The starting design was a nanobody (VHH) of 125 residues, modelled against an acylphosphatase from Acinetobacter, on which it had no well-defined position.

Target sequence: MQQGFYLTVMGKVQGVGYRRWFAKQAQAKGLTGYVKNLANGEVEAVIYGERCAVQEMLDQSLVGPSRAEVTYLHYRSYDQTDDQGFSIVR

Starting design: QVQLQESGGGLVQAGGSLRLSCAASGRTSSLKAMGWFRQAPGKEREFVAAIDLSDGSTKYVDSVKGRFTISRDNSKNTVYLEMNSLKPEDTAVYYCGAILGLQDISVDPGYYAYWGQGTQVTVSS

Predicted complex (target, then binder):
Amino acid sequence: MQQGFYLTVMGKVQGVGYRRWFAKQAQAKGLTGYVKNLANGEVEAVIYGERCAVQEMLDQSLVGPSRAEVTYLHYRSYDQTDDQGFSIVR
Amino acid sequence: QVQLQESGGGLVQAGGSLRLSCAASGRTSSLKAMGWFRQAPGKEREFVAAIDLSDGSTKYVDSVKGRFTISRDNSKNTVYLEMNSLKPEDTAVYYCGAILGLQDISVDPGYYAYWGQGTQVTVSS
Repeated sequence: MQQGFYLTVMGKVQGVGYRRWFAKQAQAKGLTGYVKNLANGEVEAVIYGERCAVQEMLDQSLVGPSRAEVTYLHYRSYDQTDDQGFSIVR
Repeated sequence: QVQLQESGGGLVQAGGSLRLSCAASGRTSSLKAMGWFRQAPGKEREFVAAIDLSDGSTKYVDSVKGRFTISRDNSKNTVYLEMNSLKPEDTAVYYCGAILGLQDISVDPGYYAYWGQGTQVTVSS
């Protein structure tokens, strides 16, 4: 079963290794999509793939790497993506 | 990882009552809200009711207001749906859903990250 989410992450999430950590986790799980810093200090991501892997990635996104402090996670189900792998967008 | 298990469905005559339960297990500390949706054959999943697990605030679809009550028992990680004055049009599979993290209650099933397997409610005339 395939599942996808668009998400935004708020808190102390830029300059703490969040995107690099996120991409590493997503790639290890075989997910497609991207992760990107937004100008407002938030992190945006799309994740798509096998349902259990996607749900695990969402769960991990609330935690982030040790230096991050996630205060808010907004997500919504998202149709399939054109992304061929998982990348960091600058 | 969160698992949701519904129970309490069954066959009941119109005007009757049922109480549905949804027990959450696993990493439940990350859940913000839980809610109920229903799906009749050939139709899309429809929002019924939801409750915020932190402050207890609730939301209902208009067609069930005054008849259905959602409640929580956080010590058991369980949400209940008390269904009174049941009508044949309430017949459906009732699904429990859960919202992960820090986002608010929603009527949109797209915001629910976890789902149960469903419990059948059949209201006969």

All structures and binding changes came from computational prediction, with nothing measured in the laboratory. Numbering is sequential along each chain, not by an antibody scheme. Every mutation was in the binder, and each variant was built on and compared with the best design so far, the reference.

Binding was evaluated for Arg27→Leu + Ala113→Ser + Tyr114→Gly, at one CDR1 and two CDR3 positions with no assignable contacts. The combination was predicted to hurt binding. The variant also lacked a reliable pose, so contacts offered no explanation.

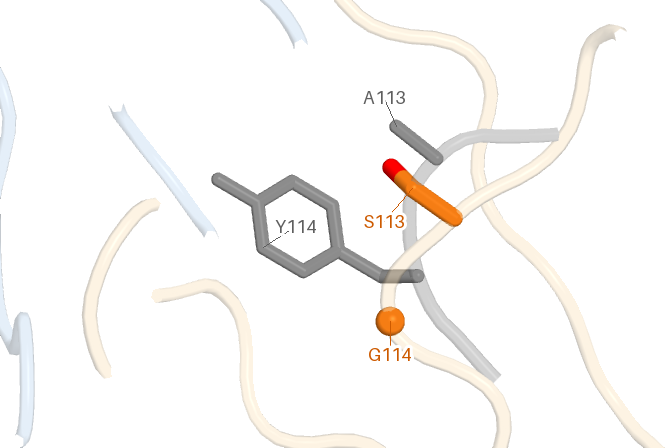
Ala113→Ser + Tyr114→Gly, with the old binder laid onto the new pose and old side chains gray, new ones orange and target residues blue, though none is close enough to draw here. In every panel, a dashed line is a polar contact in that particular model; the text goes by what most predictions agree on, which may be fewer bonds.

Asp108→Lys reversed the charge of a CDR3 residue with no known partner. Predicted target engagement was comparable to the reference. The placement remained uncertain, and the mutation was not kept.

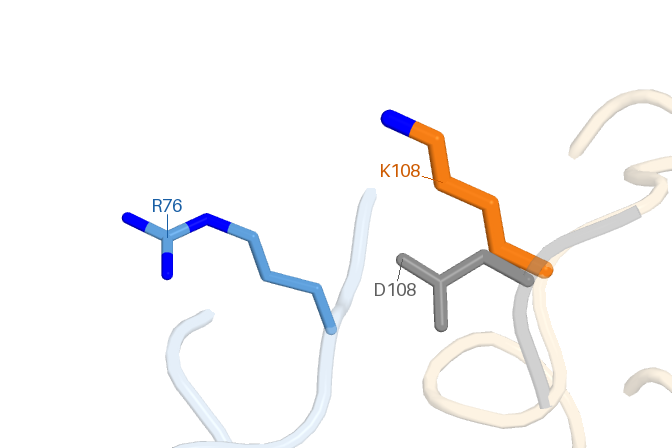
Asp108→Lys, shown with target Arg76.

Arg27→Ile + Asp108→Pro + Tyr114→Lys replaced three residues whose contacts were likewise undefined. The nanobody was predicted to bind worse. Again, no dependable pose showed why.

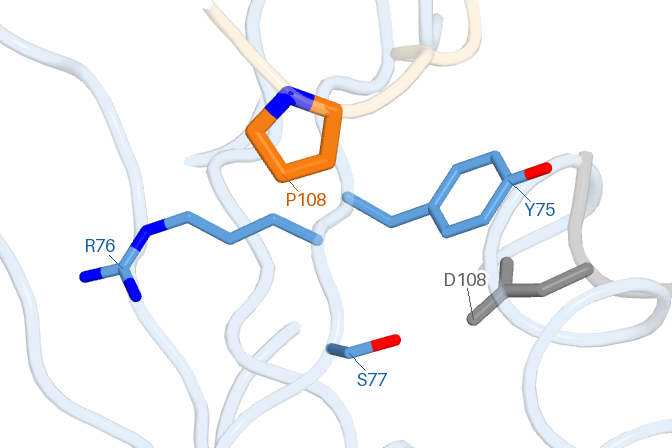
Asp108→Pro near target Tyr75, Arg76 and Ser77, with the old binder laid onto the new pose.

Gln103→Lys added a positive charge in CDR3, where the glutamine had no established contacts. It neither helped nor hurt predicted binding. The pose stayed unresolved, and the starting design remained the reference.

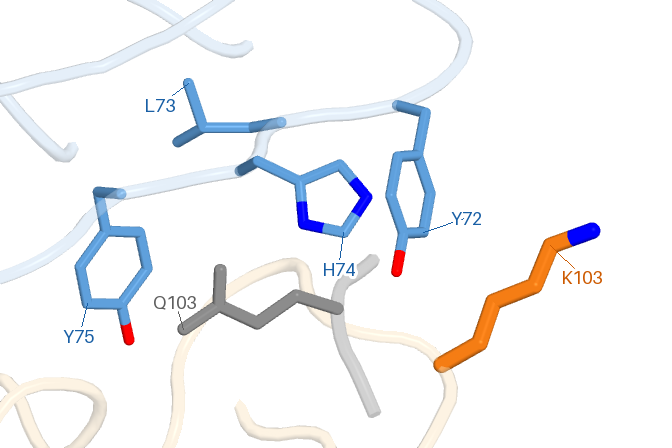
Gln103→Lys, shown with target Tyr72 through Tyr75.

Gly101→Lys put a long side chain at another CDR3 position without defined contacts. Predicted engagement improved, and the variant became the reference. The nanobody now had a credible pose, with CDR3 along the target strand spanning Thr71 to Ser77 and beside the helix bearing Leu58 and Leu62. Lys101 only grazed target Leu62, so replacing the flexible glycine may have helped mainly by restricting the loop's shape.

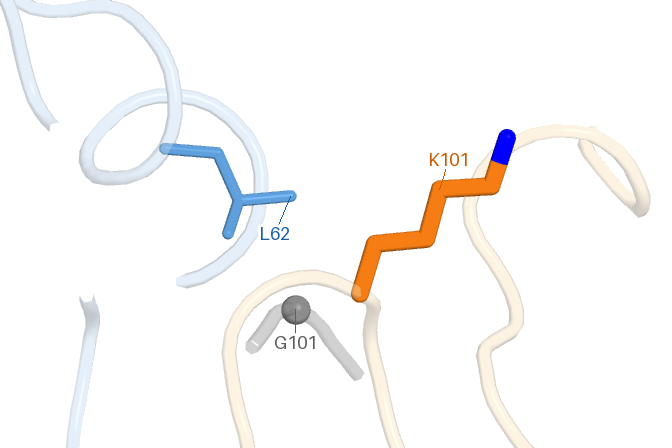
Gly101→Lys, shown with target Leu62.

In the reference for Ser30→Ile + Gly110→His + Tyr111→His, Ser30 of CDR1 brushed target Asp59, and Gly110 shared a backbone hydrogen bond with target Ser77. Tyr111 contacted target His74, Tyr75 and Arg76. The variant was predicted to bind better and was carried forward. Ile30 packed against target Asp59 and Leu62, while His110 kept the backbone bond and added packing on Arg76 and Ser77. His111 no longer contacted His74, and binder Arg27 lost a salt bridge to Asp59. The added packing plausibly outweighed these losses, though no single mutation could be credited.

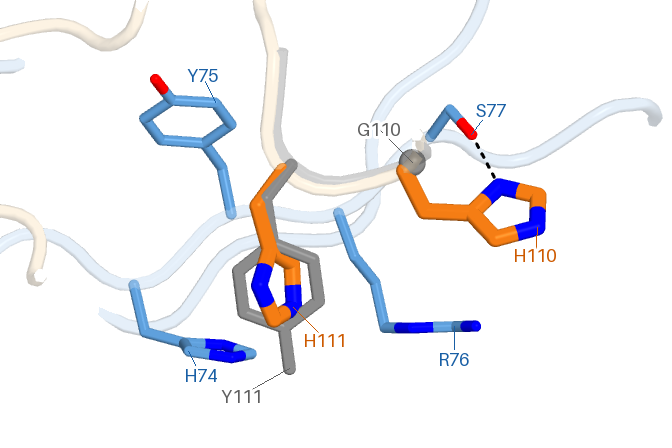
Gly110→His + Tyr111→His, shown with target His74 through Ser77.

Binding was next evaluated for Arg27→Tyr + Ile30→Met + Ala98→Thr. Arg27 lightly touched target Asp59, Ile30 rested on Asp59 and Leu62, and Ala98 in CDR3 skimmed Tyr75. The set hurt predicted binding. Met30 and Thr98 kept the same partners, Tyr27 had no lasting contact, and binder Gln1 gained a backbone hydrogen bond to Asp59. These small differences did not explain the decline.

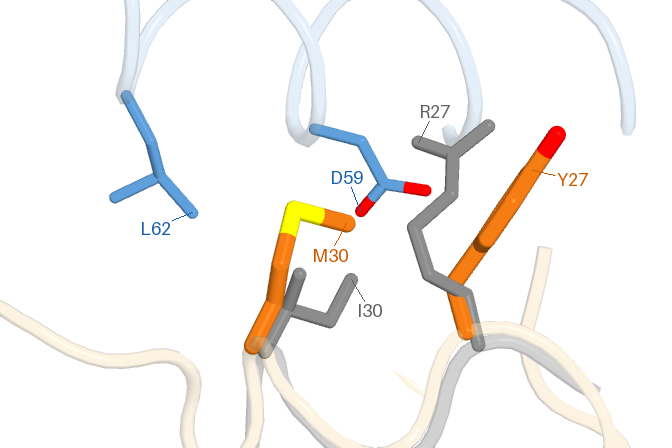
Ile30→Met + Arg27→Tyr, shown with target Asp59 and Leu62.

Leu100→Phe + Leu102→Glu altered two CDR3 leucines. Leu100 packed on target Leu58, Leu62 and Tyr75, with a backbone hydrogen bond to Tyr75. Leu102 lay against target Leu62, Val70, Thr71 and Tyr72 and paired its backbone with Leu73. Predicted engagement fell sharply, and the defined pose was lost. This largely nonpolar patch may have suited neither a bulkier ring nor a carboxylate, which is costly to remove from water.

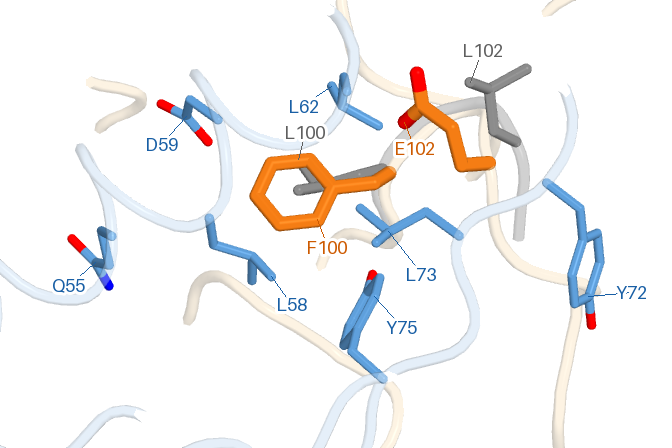
Leu100→Phe + Leu102→Glu laid onto the earlier pose, with target residues including Leu58, Leu62 and Tyr75.

Leu100→Tyr + Asp104→Asn + Ala113→Met changed the first of those leucines, an aspartate just reaching target Tyr72, and an alanine that packed on Tyr75 and made a backbone hydrogen bond to Gln55. The variant was predicted to bind far worse. Tyr100 hydrogen-bonded to target Asp59 but left Leu58 and Leu62, Asn104 had no stable partner, and Met113 reached target Gln3, Phe5 and Leu58. Binder Ile30 and Leu102 also lost some packing, suggesting that the larger side chains disturbed a close fit.

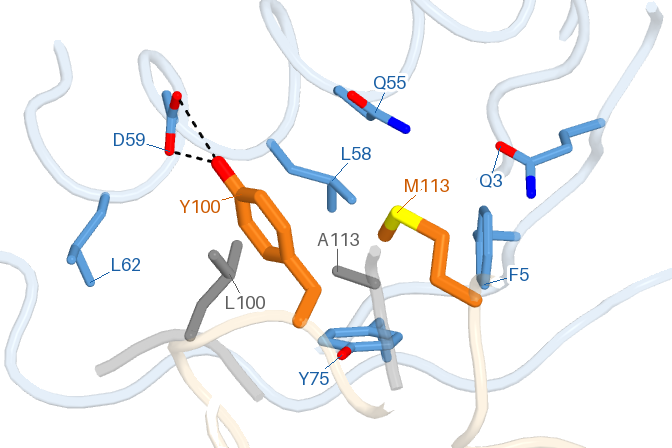
Ala113→Met + Leu100→Tyr, with target residues including Phe5, Leu58, Asp59 and Tyr75.

Arg27→Lys + Ile99→Val + Leu102→Gln combined conservative changes at residues grazing target Asp59 and Tyr75, respectively, with replacement of the leucine on Leu62 and the strand. Predicted binding suffered greatly, and no reliable pose remained. A polar amide on the nonpolar patch was a plausible cause, although it was not tested alone.

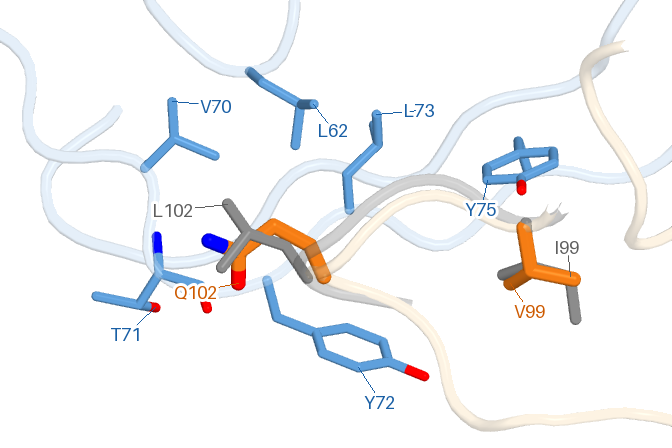
Leu102→Gln + Ile99→Val, with target residues including Leu62, Val70 and Tyr72.

Leu100→Arg + Leu102→Tyr + His111→Phe replaced both leucines around target Leu62 and the histidine contacting Tyr75 and Arg76. Predicted engagement was greatly reduced, and the placement became uncertain. As with the other leucine replacements, extra bulk or polarity probably fitted the patch poorly. The contribution of Phe111 could not be separated.

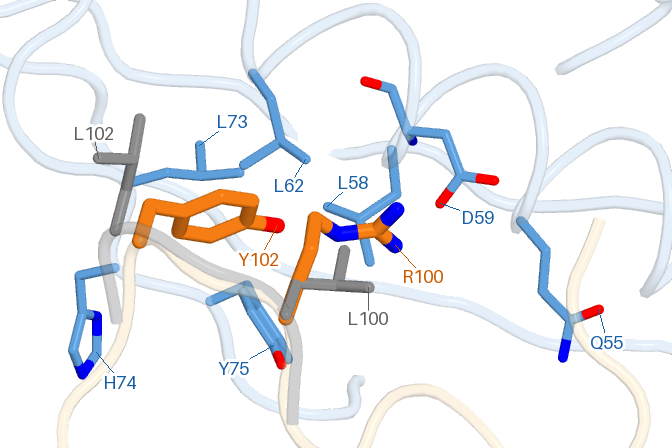
Leu102→Tyr + Leu100→Arg laid onto the earlier pose, with target residues including Leu58, Leu62 and Leu73.

Gln103→Ile replaced a residue that packed on target His74 and Tyr75 and hydrogen-bonded to the Tyr75 backbone. This single mutation made predicted binding far worse and left no dependable pose. Isoleucine cannot form that side-chain bond, and its branch close to the backbone may have crowded the strand.

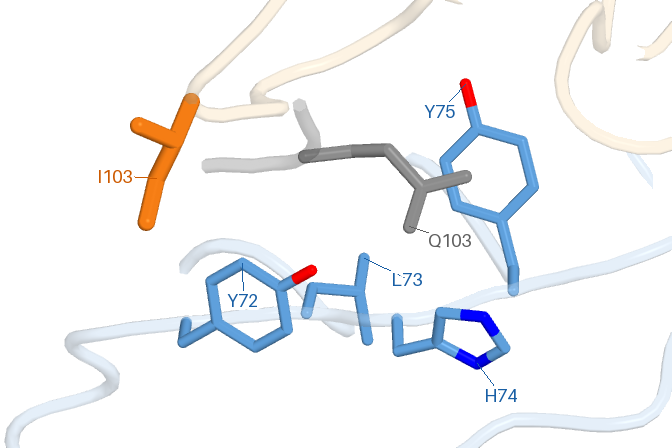
Gln103→Ile laid onto the earlier pose, with target Tyr72 through Tyr75.

Binding was evaluated for Arg27→Asn + Lys32→Arg + His111→Tyr. Arg27 had marginal contact with target Asp59, Lys32 in CDR1 had no persistent partner, and His111 engaged Tyr75 and Arg76. The combination helped predicted binding and became the reference. Tyr111 added packing on target His74, binder Gln103 traded packing on His74 for a hydrogen bond, and Gln1 gained a backbone bond to Asp59. Neither Asn27 nor Arg32 held a steady target contact, so any effect of theirs was presumably indirect.

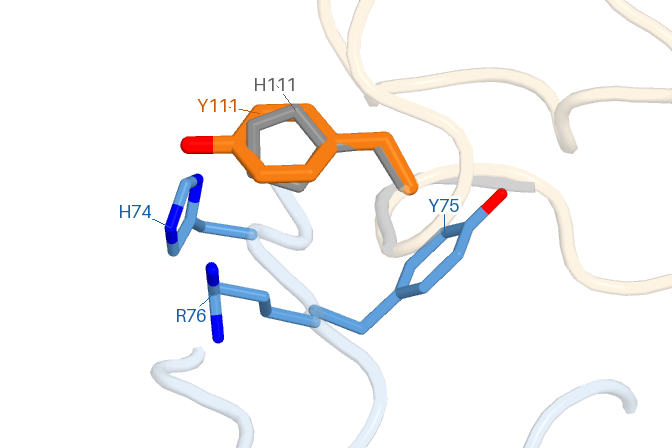
His111→Tyr, shown with target His74, Tyr75 and Arg76.

Tyr111→His alone reverted the tyrosine contacting target His74, Tyr75 and Arg76. Predicted engagement was comparable, so the reference kept Tyr111. Histidine made the same contacts, and binder Gln103 regained packing on His74. Either ring apparently sufficed, which pointed to the CDR1 pair as the source of the preceding gain.

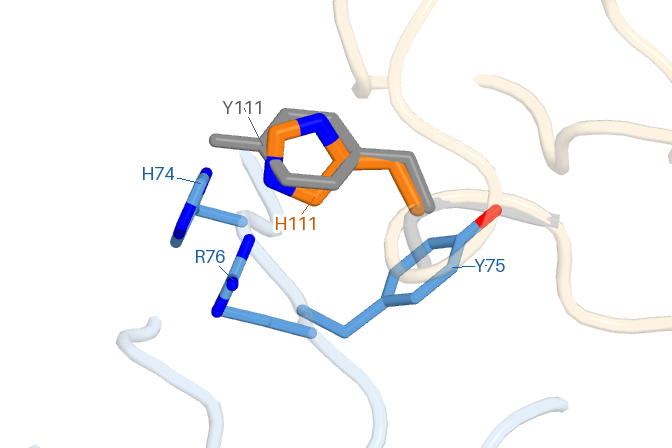
Tyr111→His, shown with target His74, Tyr75 and Arg76.

Ile30→Arg + His110→Tyr replaced the isoleucine on target Asp59 and Leu62 and a histidine that packed on and hydrogen-bonded to both Arg76 and Ser77. The variant was predicted to bind much worse. Arg30 formed a salt bridge with Asp59, but binder Gln1 and Tyr114 lost their hydrogen bonds to that aspartate. Tyr110 kept its packing and the Ser77 bonds but not the Arg76 bond. Arginine may have displaced existing partners of Asp59, though either mutation could have been responsible.

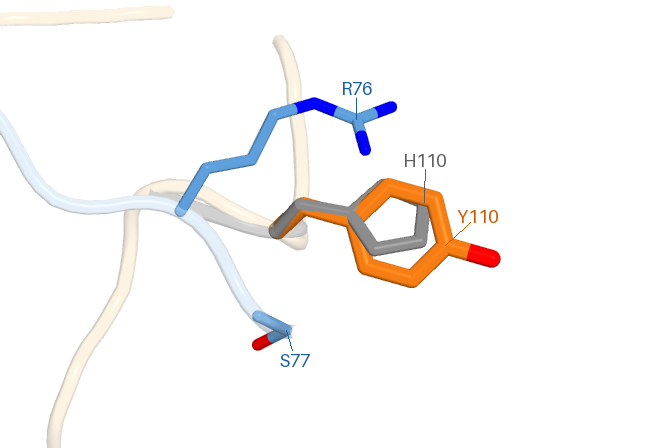
His110→Tyr, shown with target Arg76 and Ser77.

Gln103→Met + Tyr111→His changed the glutamine hydrogen-bonded to target His74 and Tyr75, along with the tyrosine contacting His74 through Arg76. The pair helped predicted binding and was retained. Met103 packed on His74 and Tyr75 without the hydrogen bonds, while His111 kept Tyr75 and Arg76. Because Tyr111→His alone had been neutral, methionine probably supplied the gain. Those bonds were evidently dispensable, so the earlier result with isoleucine more likely reflected its branched shape.

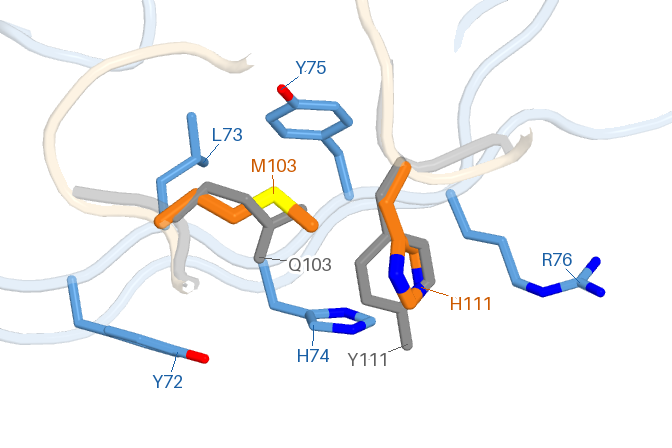
Gln103→Met + Tyr111→His, shown with target Tyr72 through Arg76.

This variant was the best overall, with a confidently modelled interface and far better predicted binding than the start. It carried Arg27→Asn + Ser30→Ile + Lys32→Arg + Gly101→Lys + Gln103→Met + Gly110→His + Tyr111→His.

Final design: QVQLQESGGGLVQAGGSLRLSCAASGNTSILRAMGWFRQAPGKEREFVAAIDLSDGSTKYVDSVKGRFTISRDNSKNTVYLEMNSLKPEDTAVYYCGAILKLMDISVDPHHYAYWGQGTQVTVSS

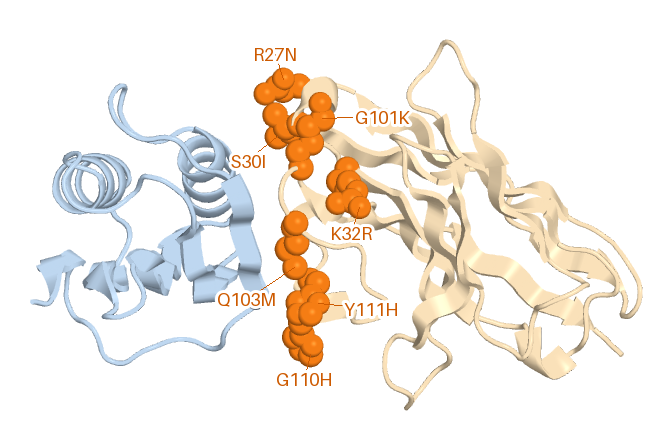
The whole final complex, with the target pale blue, the binder pale orange and side chains differing from the start as orange spheres.

Overall, the predictions favored a CDR3 that hydrogen-bonded through its backbone to target Leu73, Tyr75 and Ser77 and covered the nonpolar patch around Leu58, Leu62 and Val70. Leucines at binder positions 100 and 102 formed the core, flanked by Ile30 and supported by lysine rather than glycine at 101. Position 103 favored a flexible, unbranched side chain, preferably methionine, against target His74 and Tyr75. Near target Arg76, the preferred designs had histidine at 110 and histidine or tyrosine at 111. Binder Gln1, Asp104, Ala113 and Tyr114 supplied further hydrogen bonds.

The predictions disfavored isoleucine at 103 and every combination that put an aromatic, polar or charged residue at 100 or 102. They also disfavored variants that gained a hydrogen bond or salt bridge to target Asp59 at the expense of existing contacts.